# Fitting an antibody Fv to an acetyltransferase surface

A lysine on a loop just beyond a helix marked this site on N-alpha-acetyltransferase 40 from an uncultured bacterium. Both domains of the starting antibody Fv reached it.

Target sequence: MDLITVRNSTESDYQYCYRITKINMFSYFTKYWWGWKSGCFRWDFVPEETYIILKNNRRIGFYTLIEKPDFFYINNIQITPPMIGKWIGSYIMKIIEKVAFESKIDSIRLEVFKENPAKKLYDRFNYETIEDKWKSVIMEKKII

Starting Fv: VH: QVQLQQSGPELEKPGASVKISCKASGYTGTHNIMNWVKQSHGKSLEWIGLIKPYTGKTSYNQKFRGKATLTVDKSSSTAYMDLLSLTSEDSAVYFCARTSGAKGDPAYWGSGTPVTVSS VL: DIELTQSPAIMSASPGEKVTMTCSASSSVYLLHWYQQKSGTSPKRWIYDSSILLSGVPGRFSGSGSGNSYSLTISSVEAEDDATYYCQQIGRTTDTFGSGTKVEIK

Here is the predicted structure of the unmutated complex.
Amino acid sequence: MDLITVRNSTESDYQYCYRITKINMFSYFTKYWWGWKSGCFRWDFVPEETYIILKNNRRIGFYTLIEKPDFFYINNIQITPPMIGKWIGSYIMKIIEKVAFESKIDSIRLEVFKENPAKKLYDRFNYETIEDKWKSVIMEKKII
Amino acid sequence: QVQLQQSGPELEKPGASVKISCKASGYTGTHNIMNWVKQSHGKSLEWIGLIKPYTGKTSYNQKFRGKATLTVDKSSSTAYMDLLSLTSEDSAVYFCARTSGAKGDPAYWGSGTPVTVSS
Amino acid sequence: DIELTQSPAIMSASPGEKVTMTCSASSSVYLLHWYQQKSGTSPKRWIYDSSILLSGVPGRFSGSGSGNSYSLTISSVEAEDDATYYCQQIGRTTDTFGSGTKVEIK
Repeated sequence: MDLITVRNSTESDYQYCYRITKINMFSYFTKYWWGWKSGCFRWDFVPEETYIILKNNRRIGFYTLIEKPDFFYINNIQITPPMIGKWIGSYIMKIIEKVAFESKIDSIRLEVFKENPAKKLYDRFNYETIEDKWKSVIMEKKII
Repeated sequence: QVQLQQSGPELEKPGASVKISCKASGYTGTHNIMNWVKQSHGKSLEWIGLIKPYTGKTSYNQKFRGKATLTVDKSSSTAYMDLLSLTSEDSAVYFCARTSGAKGDPAYWGSGTPVTVSS
Repeated sequence: DIELTQSPAIMSASPGEKVTMTCSASSSVYLLHWYQQKSGTSPKRWIYDSSILLSGVPGRFSGSGSGNSYSLTISSVEAEDDATYYCQQIGRTTDTFGSGTKVEIK
């Protein structure tokens, strides 16, 4: 992945992160929850916990990591639609695992809708289901 | 832009203790870690350990357990290292270095704190 | 703990020469960085994850390697490259720096 870089987000990234999250997740929220609520995203956007992924200085995605005492929680991970399916997801997962390793974090957890194709990515990265929440699952990978 | 300001040079006697500070400014990330590194004159770098400012959790090089203690004051954005029971072998420059693990992270280093333990 | 041995310990080069230095690990390394330290200054991260040049690092630098063997190459040295270069591995409990390669430019 030539020229892939990562930086911390700022408030100026809010609209970008909001838009690609809505584009990618709107159908799941409509189908399985009571619809998309923009106010909930504003509350969850914390620039200090959010990292922008760039390819050739253009934003192609982001991820939000919440640090718990013994694990990182991937609160959100999104790739801009034109870049989906170009191995970007696998690359981002490797970046996150290196961050966890360098930070001496024991495990990484996430929640994913069962029908979201991203679950196959997490399966390939040896994430295991630790809780079944009906339409979604909580998955975990032990880093050490 | 991140800046790390370390406390000034220390001159101590054998058996004493010293507390070195490292104040971070221009930095807003929560998942970064503060590393501490020793460099004796004419020698390589030795990793002492790290502390995560957000959680206070530490990880130490076994060589420095009992010698160094790492703490943080989150309200002042200042990390501290205590060196105990000083000997001449503790004479070195001590660096703090803030890293994040993000791809391409430049790793921001303080200018170093010289510690001299006189006989 | 993983030991990192750098070779050579000291080398001289004239401007324009190609130089290569190595970093050998006692066991397989997952994550390895390179640092440049000029005399009297703090180290600066130079290469991230064996091969990714940090911003501002000249294109004449390159890094390669995996497992327990890594190298840093300067394709055509310049006077400003006079420095000591350290590799660093990130371990499960302990991070380790290599012994260093001092590059002297004549």

All structures were computer models, and every effect on binding was predicted from them rather than measured. Numbering runs sequentially along each chain; antibody residues are marked VH or VL, and unmarked residues belong to the target.

That lysine, Lys104, met VL Asp95, VL Gly91 and VH Leu50. VL also covered Lys98, Phe101 and Glu102 on the adjoining helix, while VH His31 lay against strand residues around Tyr51 and Leu65. The starting design served as the first lead.

## 1. VL G91Y and VL D95W

With VL G91Y and VL D95W, the mutant ranked far below the start. In CDR-L3, the VL Gly91 backbone had hydrogen-bonded to Lys104, and VL Asp95 had formed a salt bridge with it. No reliable pose emerged, so crowding and loss of the charge pair were only possible explanations.

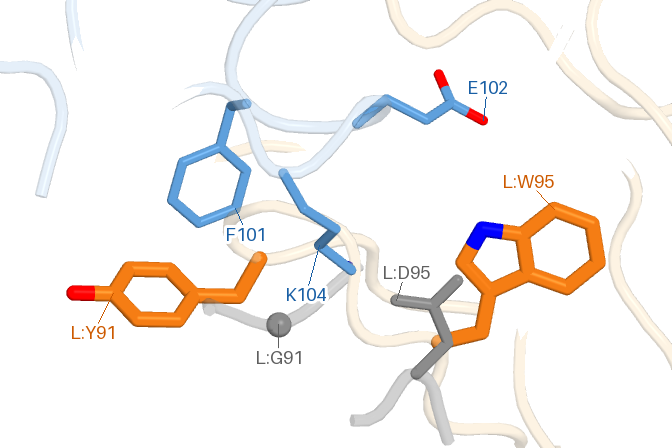
VL G91Y and D95W overlaid on the earlier pose near Phe101, Glu102 and Lys104, with old side chains gray, new ones orange and target residues blue. Each close-up shows one of several predicted models, with close polar atoms joined by dashes; some don't hold up in repeat predictions, and the text doesn't count them.

## 2. VH I33Y and VH L50K

VH I33Y and VH L50K were predicted to diminish binding. The tyrosine rested on Ser103, which the isoleucine had only grazed. VH Leu50 had lain against Lys104; its replacement hydrogen-bonded to the Glu102 backbone but brought a positive charge close to that lysine. Repulsion may have outweighed the gains.

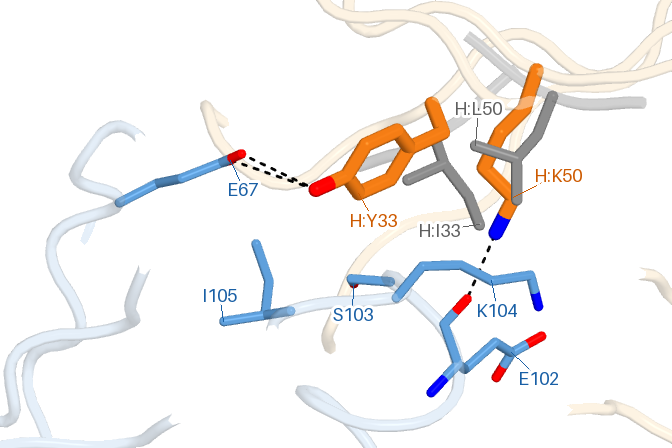
VH I33Y and L50K near Glu102, Ser103 and Lys104.

## 3. VH G29S and VH T30I

The mutant carrying VH G29S and VH T30I scored above the start. Both original CDR-H1 residues had made only glancing contact. The serine now hydrogen-bonded to Tyr51 and the Glu48 backbone, and the isoleucine packed against Glu49, whose side chain has a nonpolar stem. Either swap could have helped, and both were carried forward in the current lead.

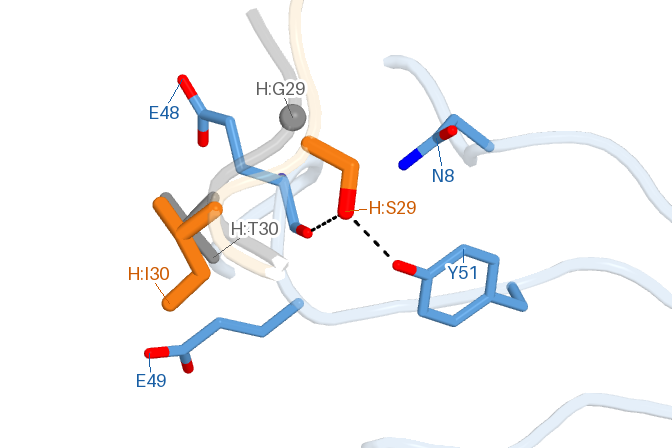
VH G29S and T30I beside Glu48, Glu49 and Tyr51.

## 4. VH Y27Q and VL D95N

VH Y27Q with VL D95N was strongly disfavored by the calculation. Neither residue at VH position 27 held a steady contact. VL Asn95 still hydrogen-bonded to Lys104 but, being neutral, could not form the salt bridge. That seemed the likelier cost, although VH Ser29 also lost its bond to Glu48.

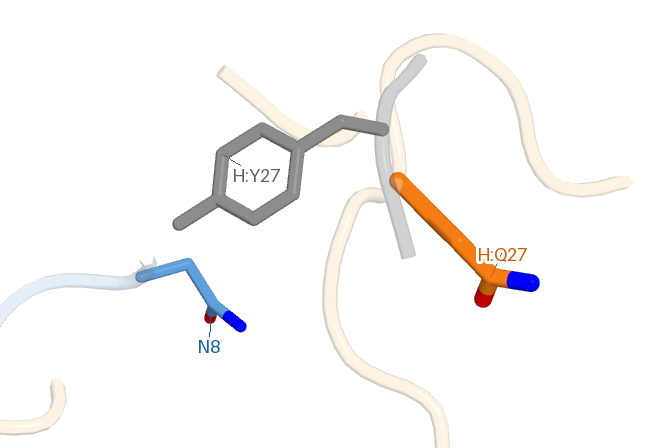
VH Y27Q near Asn8.

## 5. VH S29A and VL D95F

After VH S29A and VL D95F, predicted binding was much weaker than in the current lead. Alanine lacked the hydroxyl that had bonded to Glu48 and Tyr51. Phenylalanine lay against Glu102 and Lys104 but offered the lysine no opposite charge. Both swaps removed polar interactions, and their costs could not be separated.

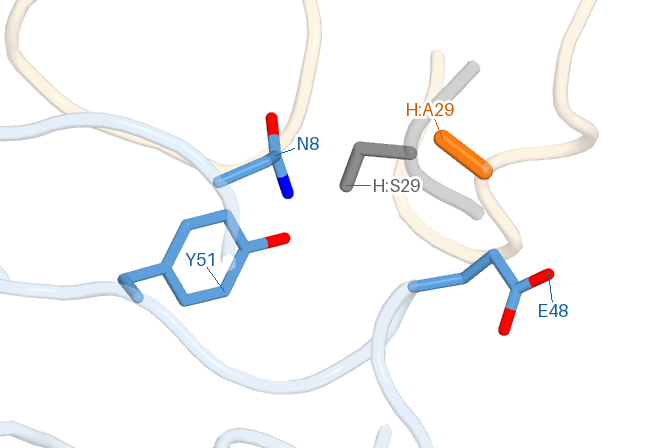
VH S29A near Asn8, Glu48 and Tyr51.

## 6. VH S100D and VL I90Y

The swaps VH S100D and VL I90Y ranked far lower than the current lead. VH Ser100 had brushed Val99 and Ser103, while VL Ile90 had fitted against Phe101 and Glu102. The mutant could not be placed with confidence, leaving open whether the added charge or the larger ring was responsible.

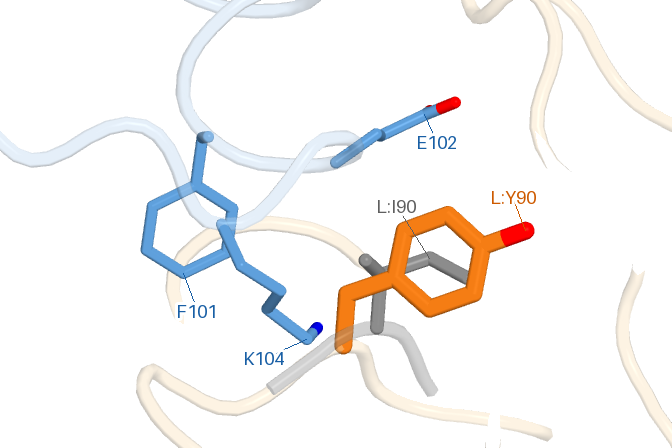
VL I90Y near Phe101, Glu102 and Lys104.

## 7. VH Y54K and VH G104A

Together, VH Y54K and VH G104A were predicted to boost binding. VH position 54 merely traded a faint contact with Glu67 for one with Glu49. In CDR-H3, the alanine methyl reached Ile95, where glycine had made no steady contact, a plausible hydrophobic gain. VH His31 also gained a hydrogen bond to Tyr51 and contact with Phe72, although VH Ser29 and VH Lys103 gave up hydrogen bonds. This mutant became the current lead, with neither swap tested alone.

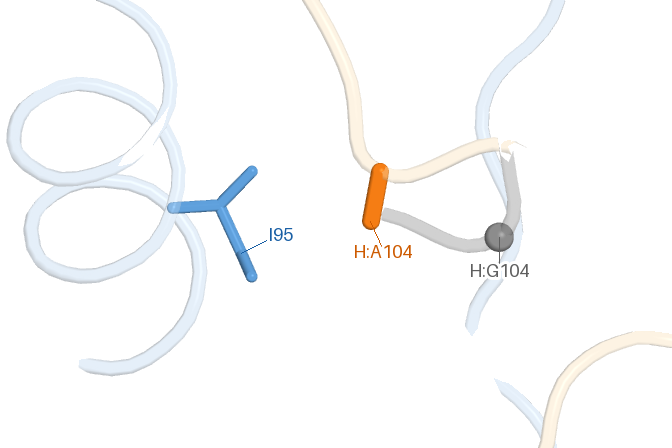
VH G104A beside Ile95.

## 8. VH K54R and VL I90Y

A mutant combining VH K54R and VL I90Y scored far below the current lead. The arginine formed a salt bridge with Glu49 and touched Glu67. The tyrosine engaged Glu102 and Lys104 but lost the isoleucine's contact with Phe101. The whole pose shifted and VH Ser29 lost its bond to Tyr51, suggesting that the ring was hard to accommodate.

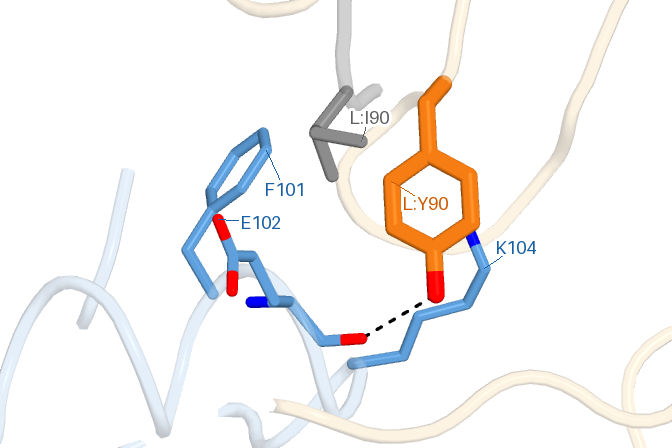
VL I90Y among Phe101, Glu102 and Lys104.

## 9. VH I30T and VL I90V

VH I30T and VL I90V were predicted to diminish binding sharply. The restored threonine hydrogen-bonded to the Glu48 backbone but gave up the isoleucine's packing against Glu49. Valine still reached Phe101 and Glu102, with one carbon fewer. Reduced nonpolar coverage at either position may have contributed.

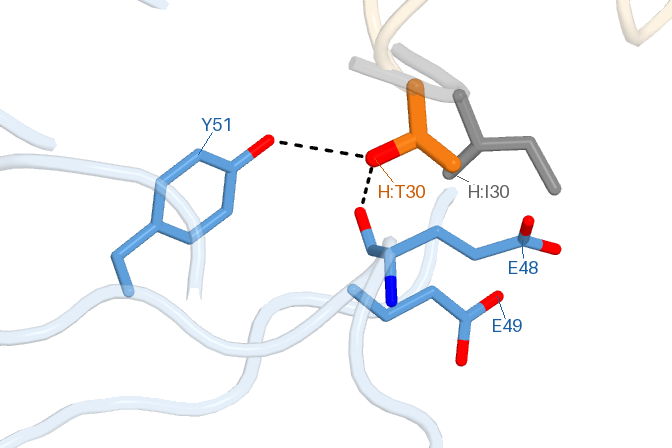
VH I30T near Glu48, Glu49 and Tyr51.

## 10. VH K103N and VL Y30R

The calculation disfavored VH K103N paired with VL Y30R. The asparagine kept the lysine's contact with Val6 and exchanged Arg7 for Ile95. The larger change came in CDR-L1, where VL Tyr30 had covered Lys98, Phe101, Ile143 and Ile144 and bonded to Lys98 through its backbone. Arginine retained only Phe101, so this largely nonpolar patch probably suited the aromatic ring better.

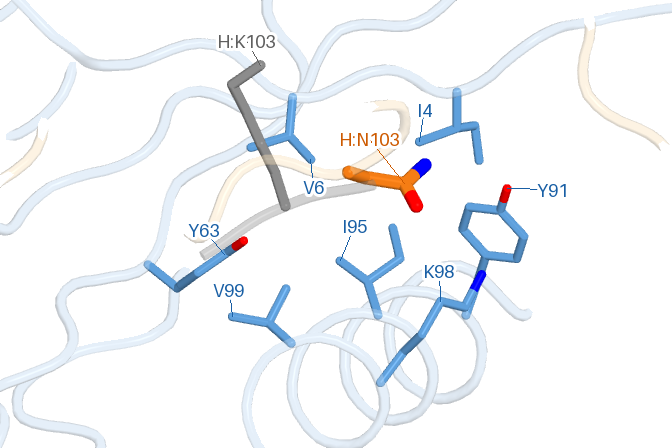
VH K103N near Val6, Tyr91 and Ile95.

## 11. VL T93S and VL D95N

With VL T93S and VL D95N, the Fv was predicted to bind much more weakly. Threonine and serine alike only skimmed Lys104, while asparagine again reduced the salt bridge to a hydrogen bond. Every replacement of VL Asp95 had accompanied a large drop, pointing to a need for negative charge, though none was made alone.

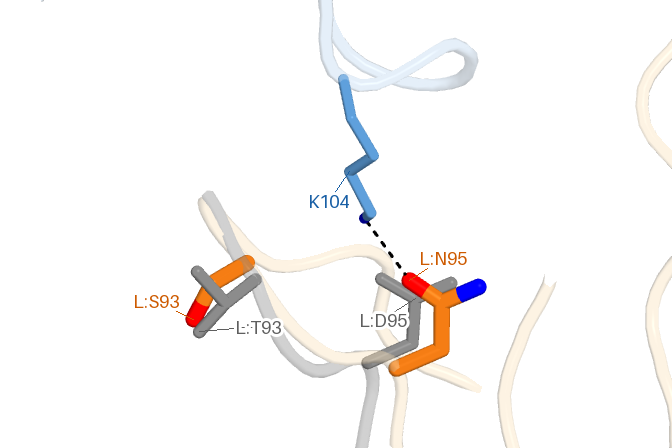
VL T93S and D95N beside Lys104.

## 12. VH T99I and VL I90V

VH T99I plus VL I90V ranked lower than the current lead. VH Ile99 reached Glu102, which the threonine had not steadily touched, and valine again kept Phe101 and Glu102. Elsewhere, VH Ala104 lost Ile95 and VL Tyr30 lost its bond to Lys98. The milder drop than in mutant 9 suggested that the accompanying VH swap mattered in at least one of the two.

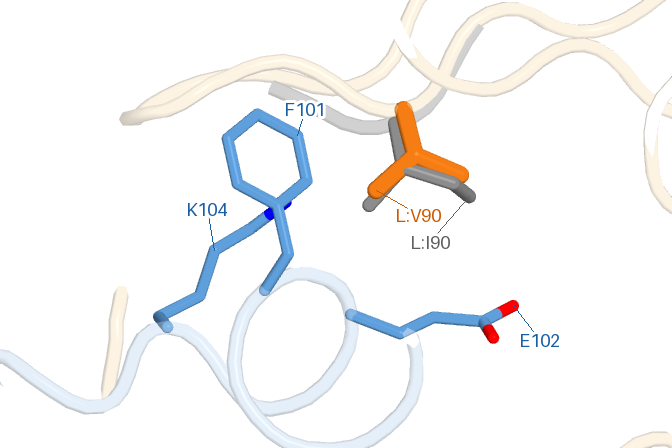
VL I90V near Phe101, Glu102 and Lys104.

## 13. VH K57R and VL L31I

The mutant bearing VH K57R and VL L31I scored below the current lead. Arginine preserved the hydrogen bond to the Pro69 backbone and added salt bridges with Asp70 and Asp106. Isoleucine, like leucine, contacted Lys98 and Phe101. These local contacts did not explain the decline, although VH His31 lost its Tyr51 bond and Phe72 contact.

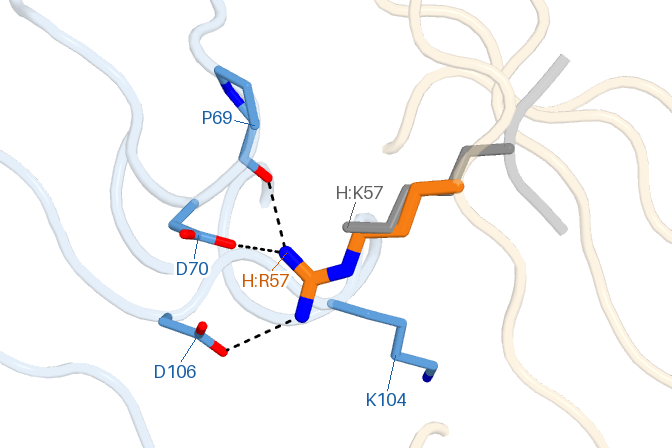
VH K57R near Pro69, Asp70 and Asp106.

## 14. VH L50Y and VL G91R

VH L50Y and VL G91R were predicted to weaken binding greatly. Both positions kept their contacts with Lys104, through packing and a backbone hydrogen bond respectively, but VH His31 lost its Glu49 contact and Tyr51 bond. Extra bulk around Lys104 may have unsettled the fit, as suspected when tyrosine replaced VL Gly91.

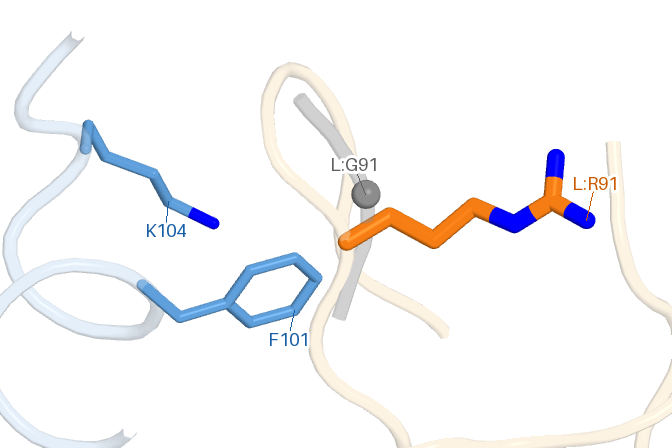
VL G91R near Phe101 and Lys104.

## 15. VH Y27H and VL I90K

The pair VH Y27H and VL I90K ranked far lower than the current lead. Histidine lost the contact that VH Tyr27 had by then made with Asn8. The lysine formed a salt bridge with Glu102, but left Phe101 and approached the like charge of Lys104. Alongside the tyrosine and valine mutants, this suggested that VL position 90 preferred isoleucine's size and nonpolar character.

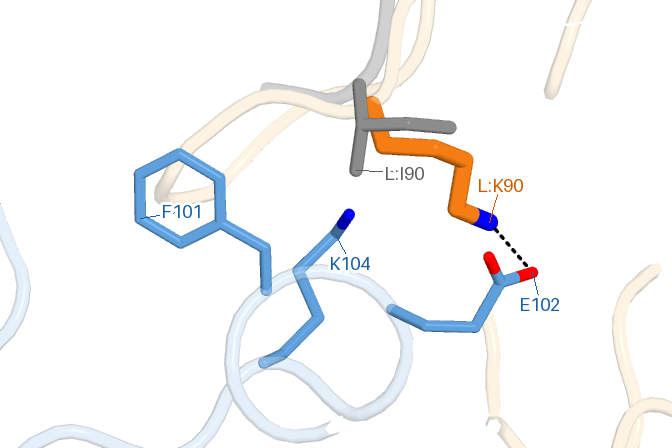
VL I90K among Phe101, Glu102 and Lys104.

## 16. VH H31I and VL Y48H

VH H31I with VL Y48H was disfavored by the calculation. VH His31 had touched Glu49, Tyr51, Leu65 and Phe72, hydrogen-bonding to Tyr51 and the Leu65 backbone. Isoleucine, with no polar side-chain atoms, kept only the packing on Tyr51 and Leu65. In the VL framework, histidine lost the tyrosine's contacts with Ile95 and Lys98. Either loss could account for the result.

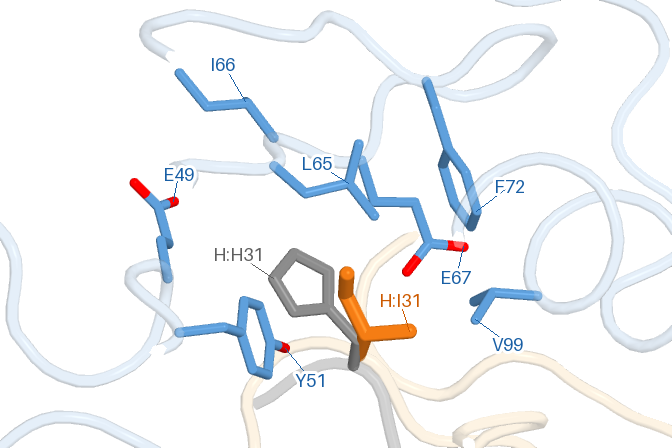
VH H31I near Glu49, Tyr51, Leu65 and Phe72.

## The resulting design

Mutant 7 was the best overall, carrying VH G29S, T30I, Y54K and G104A with VL unchanged. It ranked far above the start, and its modelled interface was of moderate confidence.

Final Fv: VH: QVQLQQSGPELEKPGASVKISCKASGYTSIHNIMNWVKQSHGKSLEWIGLIKPKTGKTSYNQKFRGKATLTVDKSSSTAYMDLLSLTSEDSAVYFCARTSGAKADPAYWGSGTPVTVSS VL: DIELTQSPAIMSASPGEKVTMTCSASSSVYLLHWYQQKSGTSPKRWIYDSSILLSGVPGRFSGSGSGNSYSLTISSVEAEDDATYYCQQIGRTTDTFGSGTKVEIK

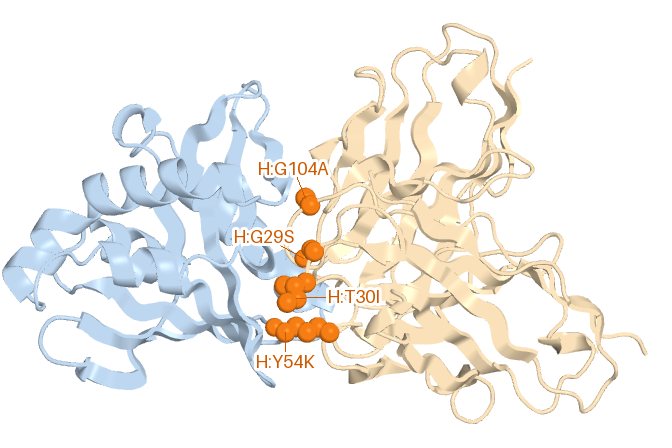
The final complex, with the target pale blue, the Fv pale orange and side chains that differ from the start as orange spheres.

## What the target wanted from a binder

Because swaps came in pairs, preferences at single positions remained inferences. Around Lys104, the predictions favored a negative charge at VL Asp95, a minimal residue at VL Gly91 and a modest nonpolar side chain at VH Leu50. Along the helix, they favored VL Ile90 against Phe101 and Glu102, aromatic rings at VL Tyr30 and VL Tyr48, and a small methyl group at VH Ala104 against Ile95. The salt bridges from VL Arg45 to Glu102, VL Asp49 to Lys98 and VH Lys52 to Glu67 were also part of the final interface, but those positions were never varied.

Around Tyr51, the predictions favored a small hydroxyl at VH Ser29, nonpolar coverage of Glu48 and Glu49 by VH Ile30, and a ring able to both pack and hydrogen-bond at VH His31.

They disfavored removing the acid that paired with Lys104, placing bulk or positive charge beside that lysine, and giving up contact with Phe101. New salt bridges to Glu49, Asp70 or Glu102 appeared repeatedly in lower-ranked mutants, so an added charge pair was no substitute for preserving the fit across both domains.